# Fitting an antibody Fv to Integrator complex subunit 8-like protein

A helical lysine stood out at the modelled site on the Integrator complex subunit 8-like protein of Dictyostelium discoideum. Both chains of the starting antibody Fv converged on it, offering carboxylates and tyrosines. The structures and binding effects described here were all computed, and none was measured.

Target: MNKIFGVKIDSQQKKRQQSNKNLTVFNNGRYLIYIGDIHFDRKFHREALRYYLLGCGLETAFYSDPVKTSVTNSKYLTFLSRRIFDCFYFLRAPMQAIVVSQFFGNLNQTCLVSFKIIQEEYYQLDTNYFQYIWELPLLEILLTTFTKQKDLKKIYLINQIISNPIINENNHPDIRKNFIKNTKHNFWKAISSNYLLQ

Starting Fv: VH: QVQLQESGPGLVRPSQTLSLTCTVSGYSISSDYYWSWVRQPPGRGLEWIGYIYYRGSTYYNPSLKSRVTMLRDTSKNQFSLRLSSVTAADTAVYYCAREYDFWSDAFDIWGQGSLVTVSS VL: DIQMTQSPSSLSASVGDRVTITCRASQSISDYLNWYQQKPGKAPKLLIYAASSLQSGVPSRFSGSGSGTDFTFTISSLQPEDIATYYCQQSYSTPYTFGQGTKVEIK

Predicted starting complex, target first:
Amino acid sequence: MNKIFGVKIDSQQKKRQQSNKNLTVFNNGRYLIYIGDIHFDRKFHREALRYYLLGCGLETAFYSDPVKTSVTNSKYLTFLSRRIFDCFYFLRAPMQAIVVSQFFGNLNQTCLVSFKIIQEEYYQLDTNYFQYIWELPLLEILLTTFTKQKDLKKIYLINQIISNPIINENNHPDIRKNFIKNTKHNFWKAISSNYLLQ
Amino acid sequence: QVQLQESGPGLVRPSQTLSLTCTVSGYSISSDYYWSWVRQPPGRGLEWIGYIYYRGSTYYNPSLKSRVTMLRDTSKNQFSLRLSSVTAADTAVYYCAREYDFWSDAFDIWGQGSLVTVSS
Amino acid sequence: DIQMTQSPSSLSASVGDRVTITCRASQSISDYLNWYQQKPGKAPKLLIYAASSLQSGVPSRFSGSGSGTDFTFTISSLQPEDIATYYCQQSYSTPYTFGQGTKVEIK
């Protein structure tokens, strides 16, 4: 299982050796991601998640307040989002994993992996994270699933999100795009508060 | 490999409607992204015309909005531009382009361009 | 509308020279600034997005920097195949707008 979702142990060893003497942990987000990979390979997914979240924050400024739009290292976010997704999946936090899948940068892949989780875990999806779903096709998958299962509370919650005029596809693109940016940053703040501070 | 190809008449008479079609291969235009038209008058800079969103909604440059319509045909994987009441000022190379909104709304894939000349 | 002003409008340089092009926005656009290369008779090609991020497959001699209103595009060592017109483009607010272009030639 040392290759789950695409990271080889040999690469991790090389990065560990490269970074060890001349950098502090908090000055090098790539070093923190490397430590996260070591924990992940050892199946310590909570510890891996903490290092991934800290590394992401240093590389992307996602934890800034006010939130900066200079998330120019989003290639780290795309790569790291798959590792964070895996951490949430193995920690039995499926709704958080579904939210993170929206960061893959590939909507078809987002829908594919999230559809599988939704079909398997629909009855225990945490409704506190529904507010962080911005992809309309993903909201439609959730709504269809909850409708088939006759889960009236979750149907109501998803319908309130879908009917929000801010995310409507006919709305002015600048308004919708700014909402998505804020939603991304609010999610990262929420999971950082929940998983880094514990 | 995603590819975009423009097609349509190269010559349009003044006051008529310019019509262009972009055929997309290697990716469904209804799966993601903003699908845009951008034009370039000969020897001049680039002007964004508007987009059609993967879900079908449109947004047009206000400078052209009164004359622009964009449509799509998802069964043929095509999106089109109609520009009405053309004049010589509308002579340009017309490009279709994919806008990738995830990071910074850049146009990451372009068609080869189609020159449309407006002349009597 | 946000106006994008490039400088210079053209330049000539020798192979191996460092080339710098500037782009100024009429208002802050954060880092929503993209750079394109256009060779004669060809479509534009994205080189740099989000001010400083290098597009996949683009040589590392190309770089970008800046935030807010002032942006810089650099070719660290000009090559013969870099003869082209370069455009900046803001993607902060619709309508998206382009600079007027900078033509780069070899002496």
């Amino acid at each position: 299982m040392n290759k789950i979702f695409g990271v080889k142990i040999d690469s991790q060893q090389k990065k560990r050796q490269q970074s060890n003497k001349n950098l502090t942990v908090f000055n090098n987000g790539r070093y923190l991601i490397y430590i996260g990979d070591i924990h992940f390979d050892r199946k310590f997914h909570r510890e891996a998640l903490r290092y991934y979240l800290l590394g992401c924050g240093l590389e992307t400024a996602f934890y800034s307040d006010p939130v900066k739009t200079s998330v120019t290292n989003s290639k780290y976010l795309t790569f790291l989002s798959r590792r964070i997704f895996d951490c949430f999946y193995f920690l039995r936090a499926p709704m958080q994993a579904i939210v993170v899948s929206q960061f893959f940068g590939n909507l078809n892949q987002t829908c594919l992996v999230s559809f599988k989780i939704i079909q398997e875990e629909y009855y225990q999806l945490d409704t506190n994270y529904f507010q962080y779903i911005w992809e309309l096709p993903l909201l439609e998958i959730l709504l269809t699933t909850f409708t088939k299962q006759k889960d009236l509370k979750k149907i109501y919650l998803i319908n309130q999100i879908i009917s929000n005029p801010i995310i409507n596809e006919n709305n002015h693109p600048d308004i919708r795009k700014n909402f998505i940016k804020n939603t991304k940053h609010n999610f990262w703040k929420a999971i950082s508060s929940n998983y880094l501070l514990q | 490999q995603v590819q975009l190809q423009e097609s349509g008449p190269g010559l349009v008479r003044p006051s008529q409607t310019l019509s262009l079609t972009c055929t997309v291969s290697g990716y469904s235009i209804s799966s993601d992204y903003y699908w845009s038209w951008v034009r370039q008058p000969p020897g001049r800079g680039l002007e964004w015309i508007g987009y059609i969103y993967y879900r079908g909604s449109t947004y047009y440059n206000p400078s052209l909005k009164s004359r622009v319509t964009m449509l799509r045909d998802t069964s043929k994987n095509q999106f089109s531009l109609r520009l009405s009441s053309v004049t010589a000022a509308d002579t340009a190379v017309y490009y279709c382009a994919r806008e990738y909104d995830f990071w910074s709304d850049a146009f990451d894939i372009w068609g080869q361009g189609s020159l449309v000349t407006v002349s009597s | 509308d946000i106006q994008m002003t490039q400088s210079p409008s053209s330049l000539s340089a020798s192979v191996g020279d460092r080339v710098t092009i500037t782009c100024r926005a009429s208002q802050s656009i954060s880092d929503y600034l993209n750079w394109y290369q256009q060779k004669p008779g060809k479509a534009p090609k994205l080189l740099i997005y989000a001010a400083s991020s290098l597009q996949s497959g683009v040589p590392s001699r190309f770089s970008g920097s800046g935030s807010g209103t002032d942006f810089t595009f650099t070719i660290s060592s000009l090559q013969p195949e870099d003869i082209a017109t370069y455009y900046c483009q803001q993607s902060y607010s619709t309508p998206y707008t382009f600079g007027q272009g900078t033509k780069v030639e070899i002496k």

Antibody residues carry H: (heavy) or L: (light) and are numbered sequentially along each chain; target residues have no prefix.

The lysine, Lys177, formed salt bridges with H:Glu99 and H:Asp105, hydrogen-bonded to L:Tyr96 and lay against H:Tyr34. CDR-H2 covered Glu169, His172 and Pro173, while CDR-L3 hydrogen-bonded to Asp174. Each candidate was made from, and compared with, the parent sequence, meaning the best design up to that point.

## H:F102Y/H:W103L/L:T94F

The combination H:F102Y/H:W103L/L:T94F was predicted to impair binding severely and was discarded. In the parent sequence, H:Phe102 rested against Phe103 and Gly105, H:Trp103 had no steady partner, and the L:Thr94 backbone hydrogen-bonded to Asp174. The candidate could not be placed reliably, so its contacts offered no explanation.

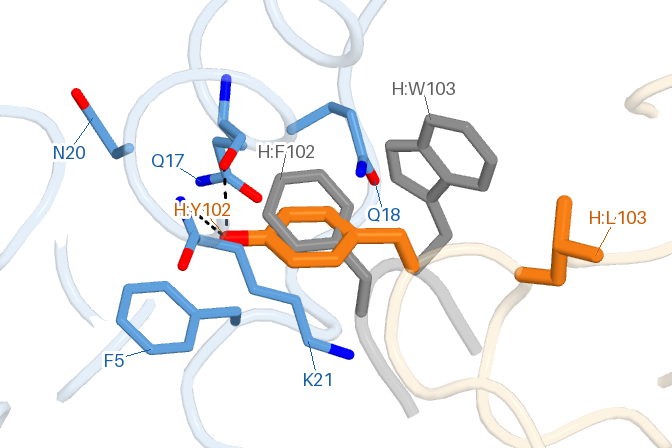
H:F102Y/H:W103L near Phe5, Gln17, Gln18, Asn20 and Lys21, with the old binder overlaid on the new pose (old side chains gray, new ones orange, target residues blue). Dashes in these pictures mark polar contacts in a single prediction; the text goes by what most predictions agree on, which may be fewer bonds.

## L:A50Y/L:S53E

The calculation strongly disfavored L:A50Y/L:S53E, and the starting sequence stayed. L:Ala50 had made no consistent contact, and L:Ser53 had only grazed Thr72. Larger side chains may have crowded CDR-L2 against the target, but no dependable pose emerged to show it.

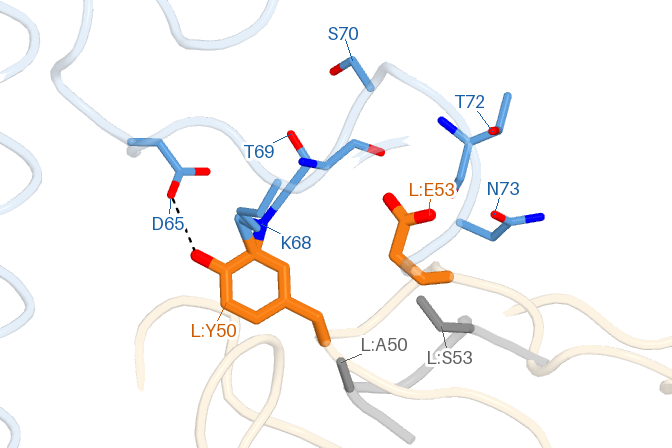
L:A50Y/L:S53E with Lys68, Thr69, Thr72 and Asn73.

## H:D32E/L:Y49A/L:Y92K

H:D32E/L:Y49A/L:Y92K was predicted to be harmless but brought no advantage and was not kept. H:Glu32 still lay against Leu107 and now hydrogen-bonded to its backbone, although its negative charge sat close to Glu135. Neither light-chain position made substantial contact before or after. New hydrogen bonds to Gly105 and Arg176 may have been offset by losses elsewhere, including the H:Asp105 salt bridge to Lys177.

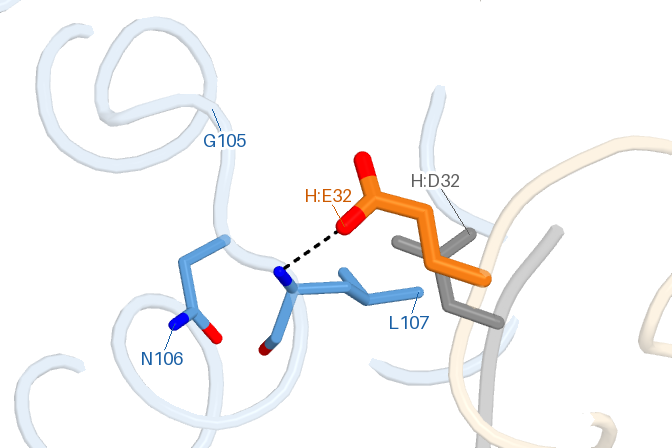
H:D32E beside Gly105, Asn106 and Leu107.

## H:F102Y/H:W103L

The predicted effect of H:F102Y/H:W103L was strongly negative, and the pair was dropped. Again the model found no trustworthy placement. The CDR-H3 mutations were therefore damaging even without L:T94F, although this candidate could not separate the added hydroxyl at H:102 from the lost aromatic ring at H:103.

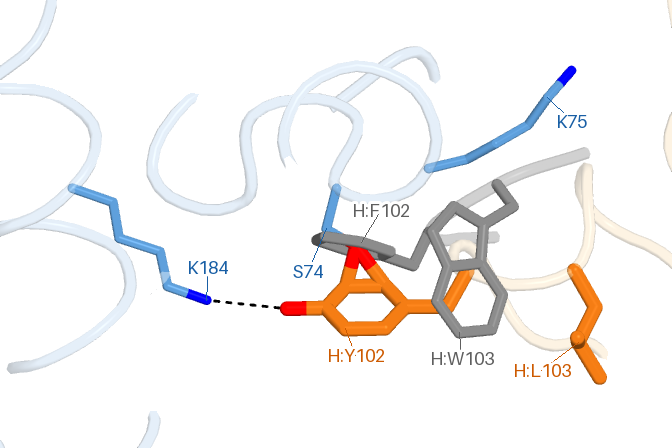
H:F102Y/H:W103L near Ser74, Lys75 and Lys184, with the old binder overlaid on the new pose.

## H:D32N/H:F102Y/L:S53D

H:D32N/H:F102Y/L:S53D was predicted to improve binding and became the parent sequence. H:Asn32 kept the Leu107 contact while removing a negative charge near Glu135. H:Tyr102 left Phe103, stayed against Gly105 and hydrogen-bonded to Glu135, which a phenylalanine side chain cannot do. L:Asp53 brushed Ser74 and the oppositely charged Lys75. The unchanged H:Trp103 now met Asn73 and hydrogen-bonded to Thr78.

No single mutation could be credited. Because tyrosine was accepted at H:102, however, H:W103L became the likelier cause of the earlier losses.

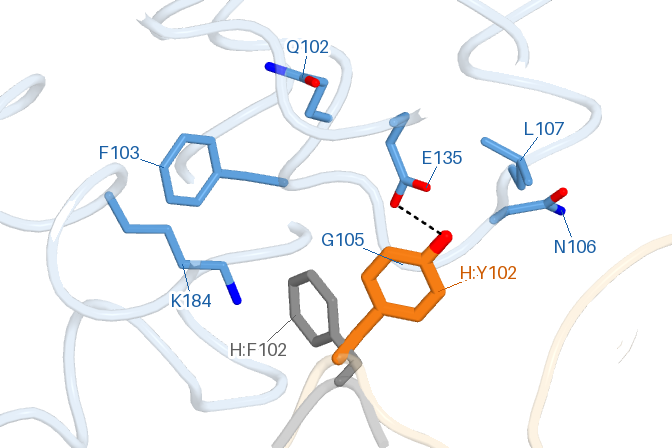
H:F102Y among Phe103, Gly105, Leu107, Glu135 and Lys184.

## H:N32R/L:S91Y/L:Y92W

With H:N32R/L:S91Y/L:Y92W, predicted binding was essentially unchanged, and the parent sequence stood. H:Arg32 added a salt bridge to Glu135 while remaining against Leu107. L:Tyr91 hydrogen-bonded to Asn73, and L:Trp92 leaned on Lys68. Existing hydrogen bonds to Gly105, Thr78 and Asn73 disappeared, plausibly cancelling these gains.

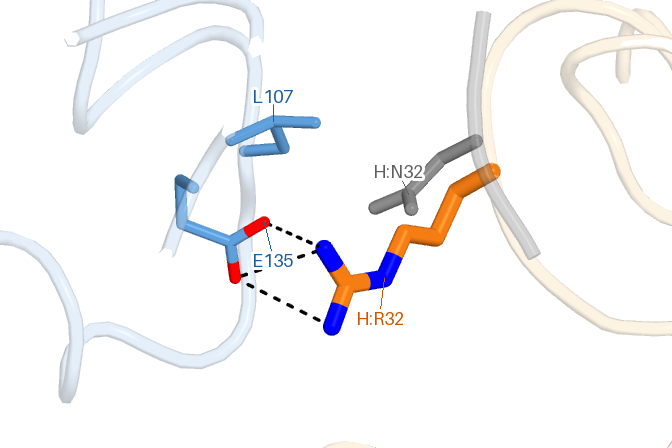
H:N32R with Leu107 and Glu135.

## H:N32R/L:Y92W

The calculation neither favored nor disfavored H:N32R/L:Y92W, which was set aside. The arginine again paired with Glu135. Whereas L:Tyr92 had hardly reached Lys181, tryptophan lay against both Thr69 and Lys181 and hydrogen-bonded to the lysine through its backbone. Heavy-chain contacts were reshuffled, with gains at Arg176 and Asn106 and losses at Pro137, Gly105 and Ser74.

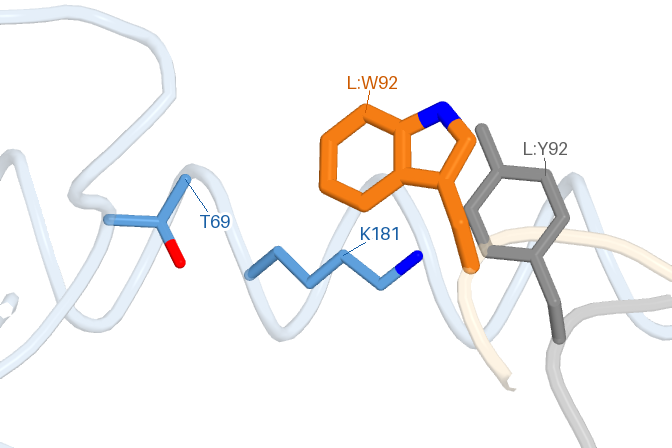
L:Y92W with Thr69 and Lys181.

## H:N32R/H:S57N

The predicted effect of H:N32R/H:S57N was neutral, and it was not adopted. H:Asn57 reproduced the serine's hydrogen bond to the Glu169 backbone but lost touch with Asn170, so the larger amide appeared to add little. The Glu135 salt bridge returned, while hydrogen bonds from H:Trp103 to Thr78 and from L:Tyr32 to Asn73 lapsed.

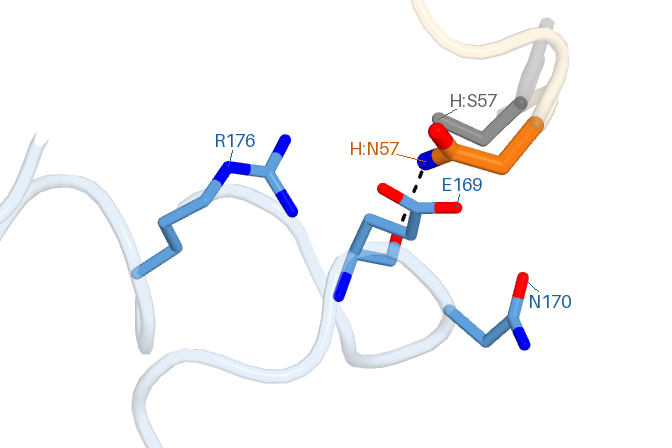
H:S57N near Glu169, Asn170 and Arg176.

## H:S30R/H:N32R

H:S30R/H:N32R was predicted to be slightly helpful and was carried forward. H:Arg32 engaged Leu107 and Glu135, H:Tyr102 gained a hydrogen bond to the Asn106 backbone, and H:Trp103 lost its bond to Thr78. H:Arg30, like the serine before it, had no stable partner. Since the same salt bridge had appeared in neutral candidates, the contacts did not clearly explain this small gain.

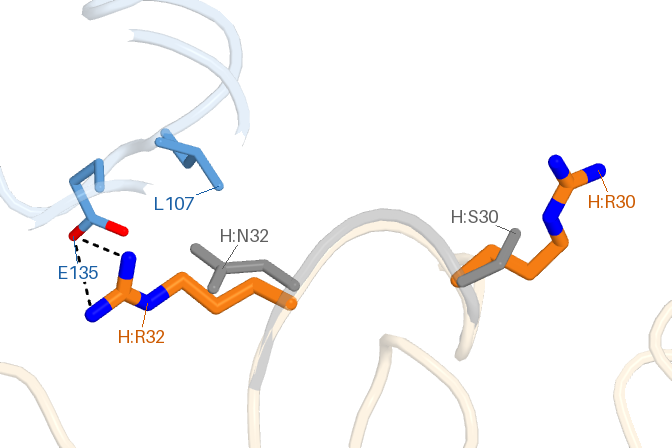
H:S30R/H:N32R with Leu107 and Glu135.

## H:R30S/H:D101L/L:Y92W

H:R30S/H:D101L/L:Y92W was predicted to be very harmful and was rejected, having yielded no reliable pose. It differed from the neutral H:N32R/L:Y92W candidate only by H:D101L, which singled out that mutation. H:Asp101 had made just glancing contact with Lys177, but its carboxylate may have complemented the local positive charge or supported the shape of CDR-H3.

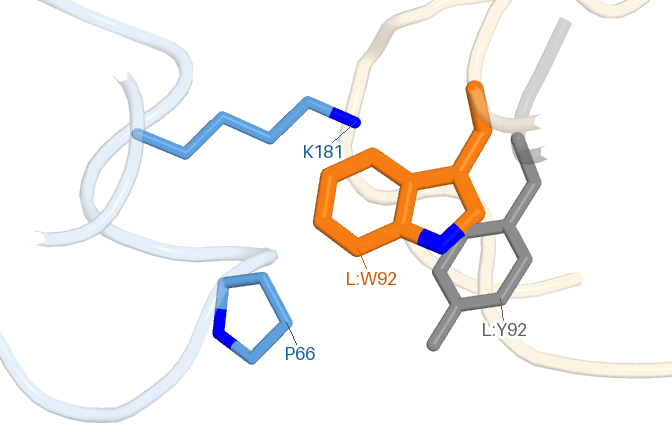
L:Y92W with Pro66 and Lys181.

## H:R30S/H:Y54W/H:W103Y/L:Y92W

The calculation favored H:R30S/H:Y54W/H:W103Y/L:Y92W, making it the parent sequence. H:Ser30 had no steady contact, and H:Trp54 gave up the tyrosine's contact with Leu107. L:Trp92 settled against Lys181 with a backbone hydrogen bond. H:Tyr103 still covered Asn73, Ser74 and Lys75, though without the tryptophan's Thr78 contact or backbone bond to Asn73.

Asn73 instead gained hydrogen bonds with L:Asp31 and the H:Ser104 backbone. A smaller ring at H:103 may have let this target loop fit better, but the mutations were not tested separately.

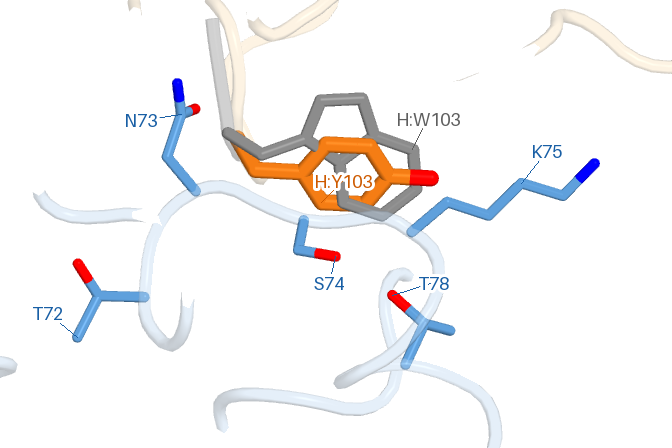
H:W103Y alongside Asn73, Ser74, Lys75 and Thr78.

## H:W54Y/L:S30T

H:W54Y/L:S30T left predicted binding about the same and was not retained. H:Tyr54 recovered the Leu107 contact, while L:Thr30 lost the serine's faint contact with Lys68 and Thr69. Hydrogen bonds to Gly105 and Lys181 also went. Either ring seemed acceptable at H:54, suggesting that H:Y54W had not driven the preceding gain.

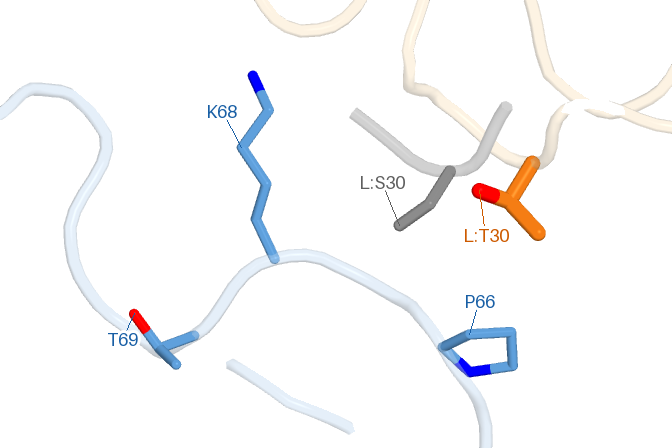
L:S30T near Pro66, Lys68 and Thr69.

## H:W54Y/L:A50D

H:W54Y/L:A50D was predicted to impair binding greatly, so the parent sequence remained. H:Tyr54 again met Leu107, and its tolerance in the previous candidate directed suspicion to L:A50D. Alanine had fitted against Asn73, whereas aspartate scarcely reached it, and the H:Ser104 bond to Asn73 was lost. A carboxylate was probably hard to accommodate where a methyl group had sufficed.

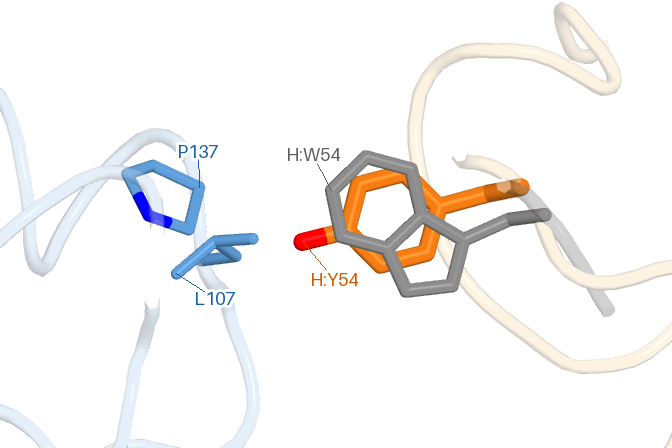
H:W54Y with Leu107 and Pro137.

## H:S104Y/L:S52G/L:S56D

For H:S104Y/L:S52G/L:S56D the predicted effect was strongly negative, and the candidate was discarded. H:Ser104 had bonded to Asn73 through its backbone, L:Ser52 had lacked a steady partner, and L:Ser56 had skimmed Lys75. A bulky ring at H:104 may have prevented that close backbone approach, but without a credible pose the cause remained unresolved.

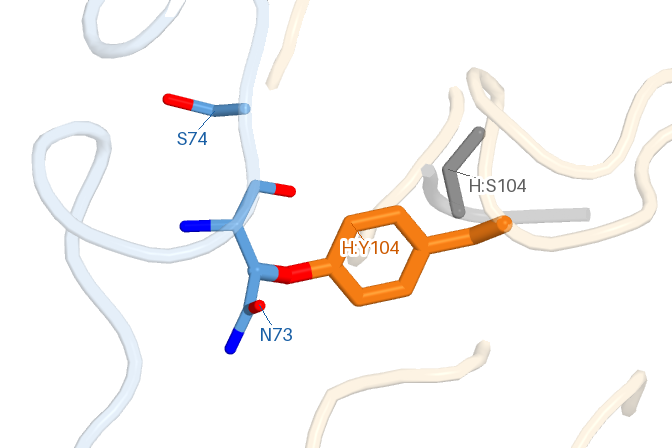
H:S104Y beside Asn73 and Ser74.

## The resulting design: H:D32R/H:Y54W/H:F102Y/H:W103Y/L:S53D/L:Y92W

The best design overall came from the H:R30S/H:Y54W/H:W103Y/L:Y92W step. It was predicted to bind far better than the starting Fv, and its interface was modelled with confidence.

Final Fv: VH: QVQLQESGPGLVRPSQTLSLTCTVSGYSISSRYYWSWVRQPPGRGLEWIGYIYWRGSTYYNPSLKSRVTMLRDTSKNQFSLRLSSVTAADTAVYYCAREYDYYSDAFDIWGQGSLVTVSS VL: DIQMTQSPSSLSASVGDRVTITCRASQSISDYLNWYQQKPGKAPKLLIYAASDLQSGVPSRFSGSGSGTDFTFTISSLQPEDIATYYCQQSWSTPYTFGQGTKVEIK

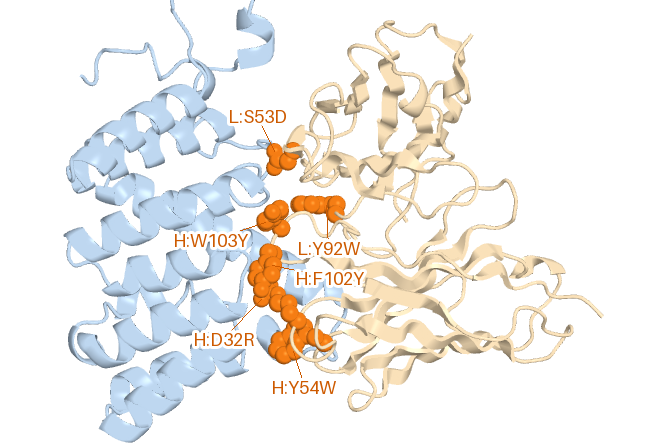
The final complex, with the target pale blue, the Fv pale orange and side chains that differ from the start as orange spheres.

## What the target asked of a binder

The favored designs preserved the original core: H:Glu99, H:Asp105, H:Tyr34 and L:Tyr96 around Lys177, H:Arg55 opposite Glu169, CDR-H2 tyrosines over His172 and Pro173, and L:Ser93 and L:Thr94 at Asp174. Most of these were never mutated, so their importance was inferred from contacts.

Around that core, the predictions favored tyrosine at H:102 along Gly105 to Leu107, and an aromatic residue at H:103 along Asn73 to Lys75. The improving combinations also brought a neutral or basic H:32 near Glu135, an acidic L:53 near Lys75 and tryptophan at L:92 against Lys181, although none was shown to help alone.

The predictions argued against leucine in place of H:Asp101 and, less directly, against leucine at H:103, bulk or negative charge at L:50, and bulk at H:104. Small residues at those last two positions appeared to suit the approach to Asn73.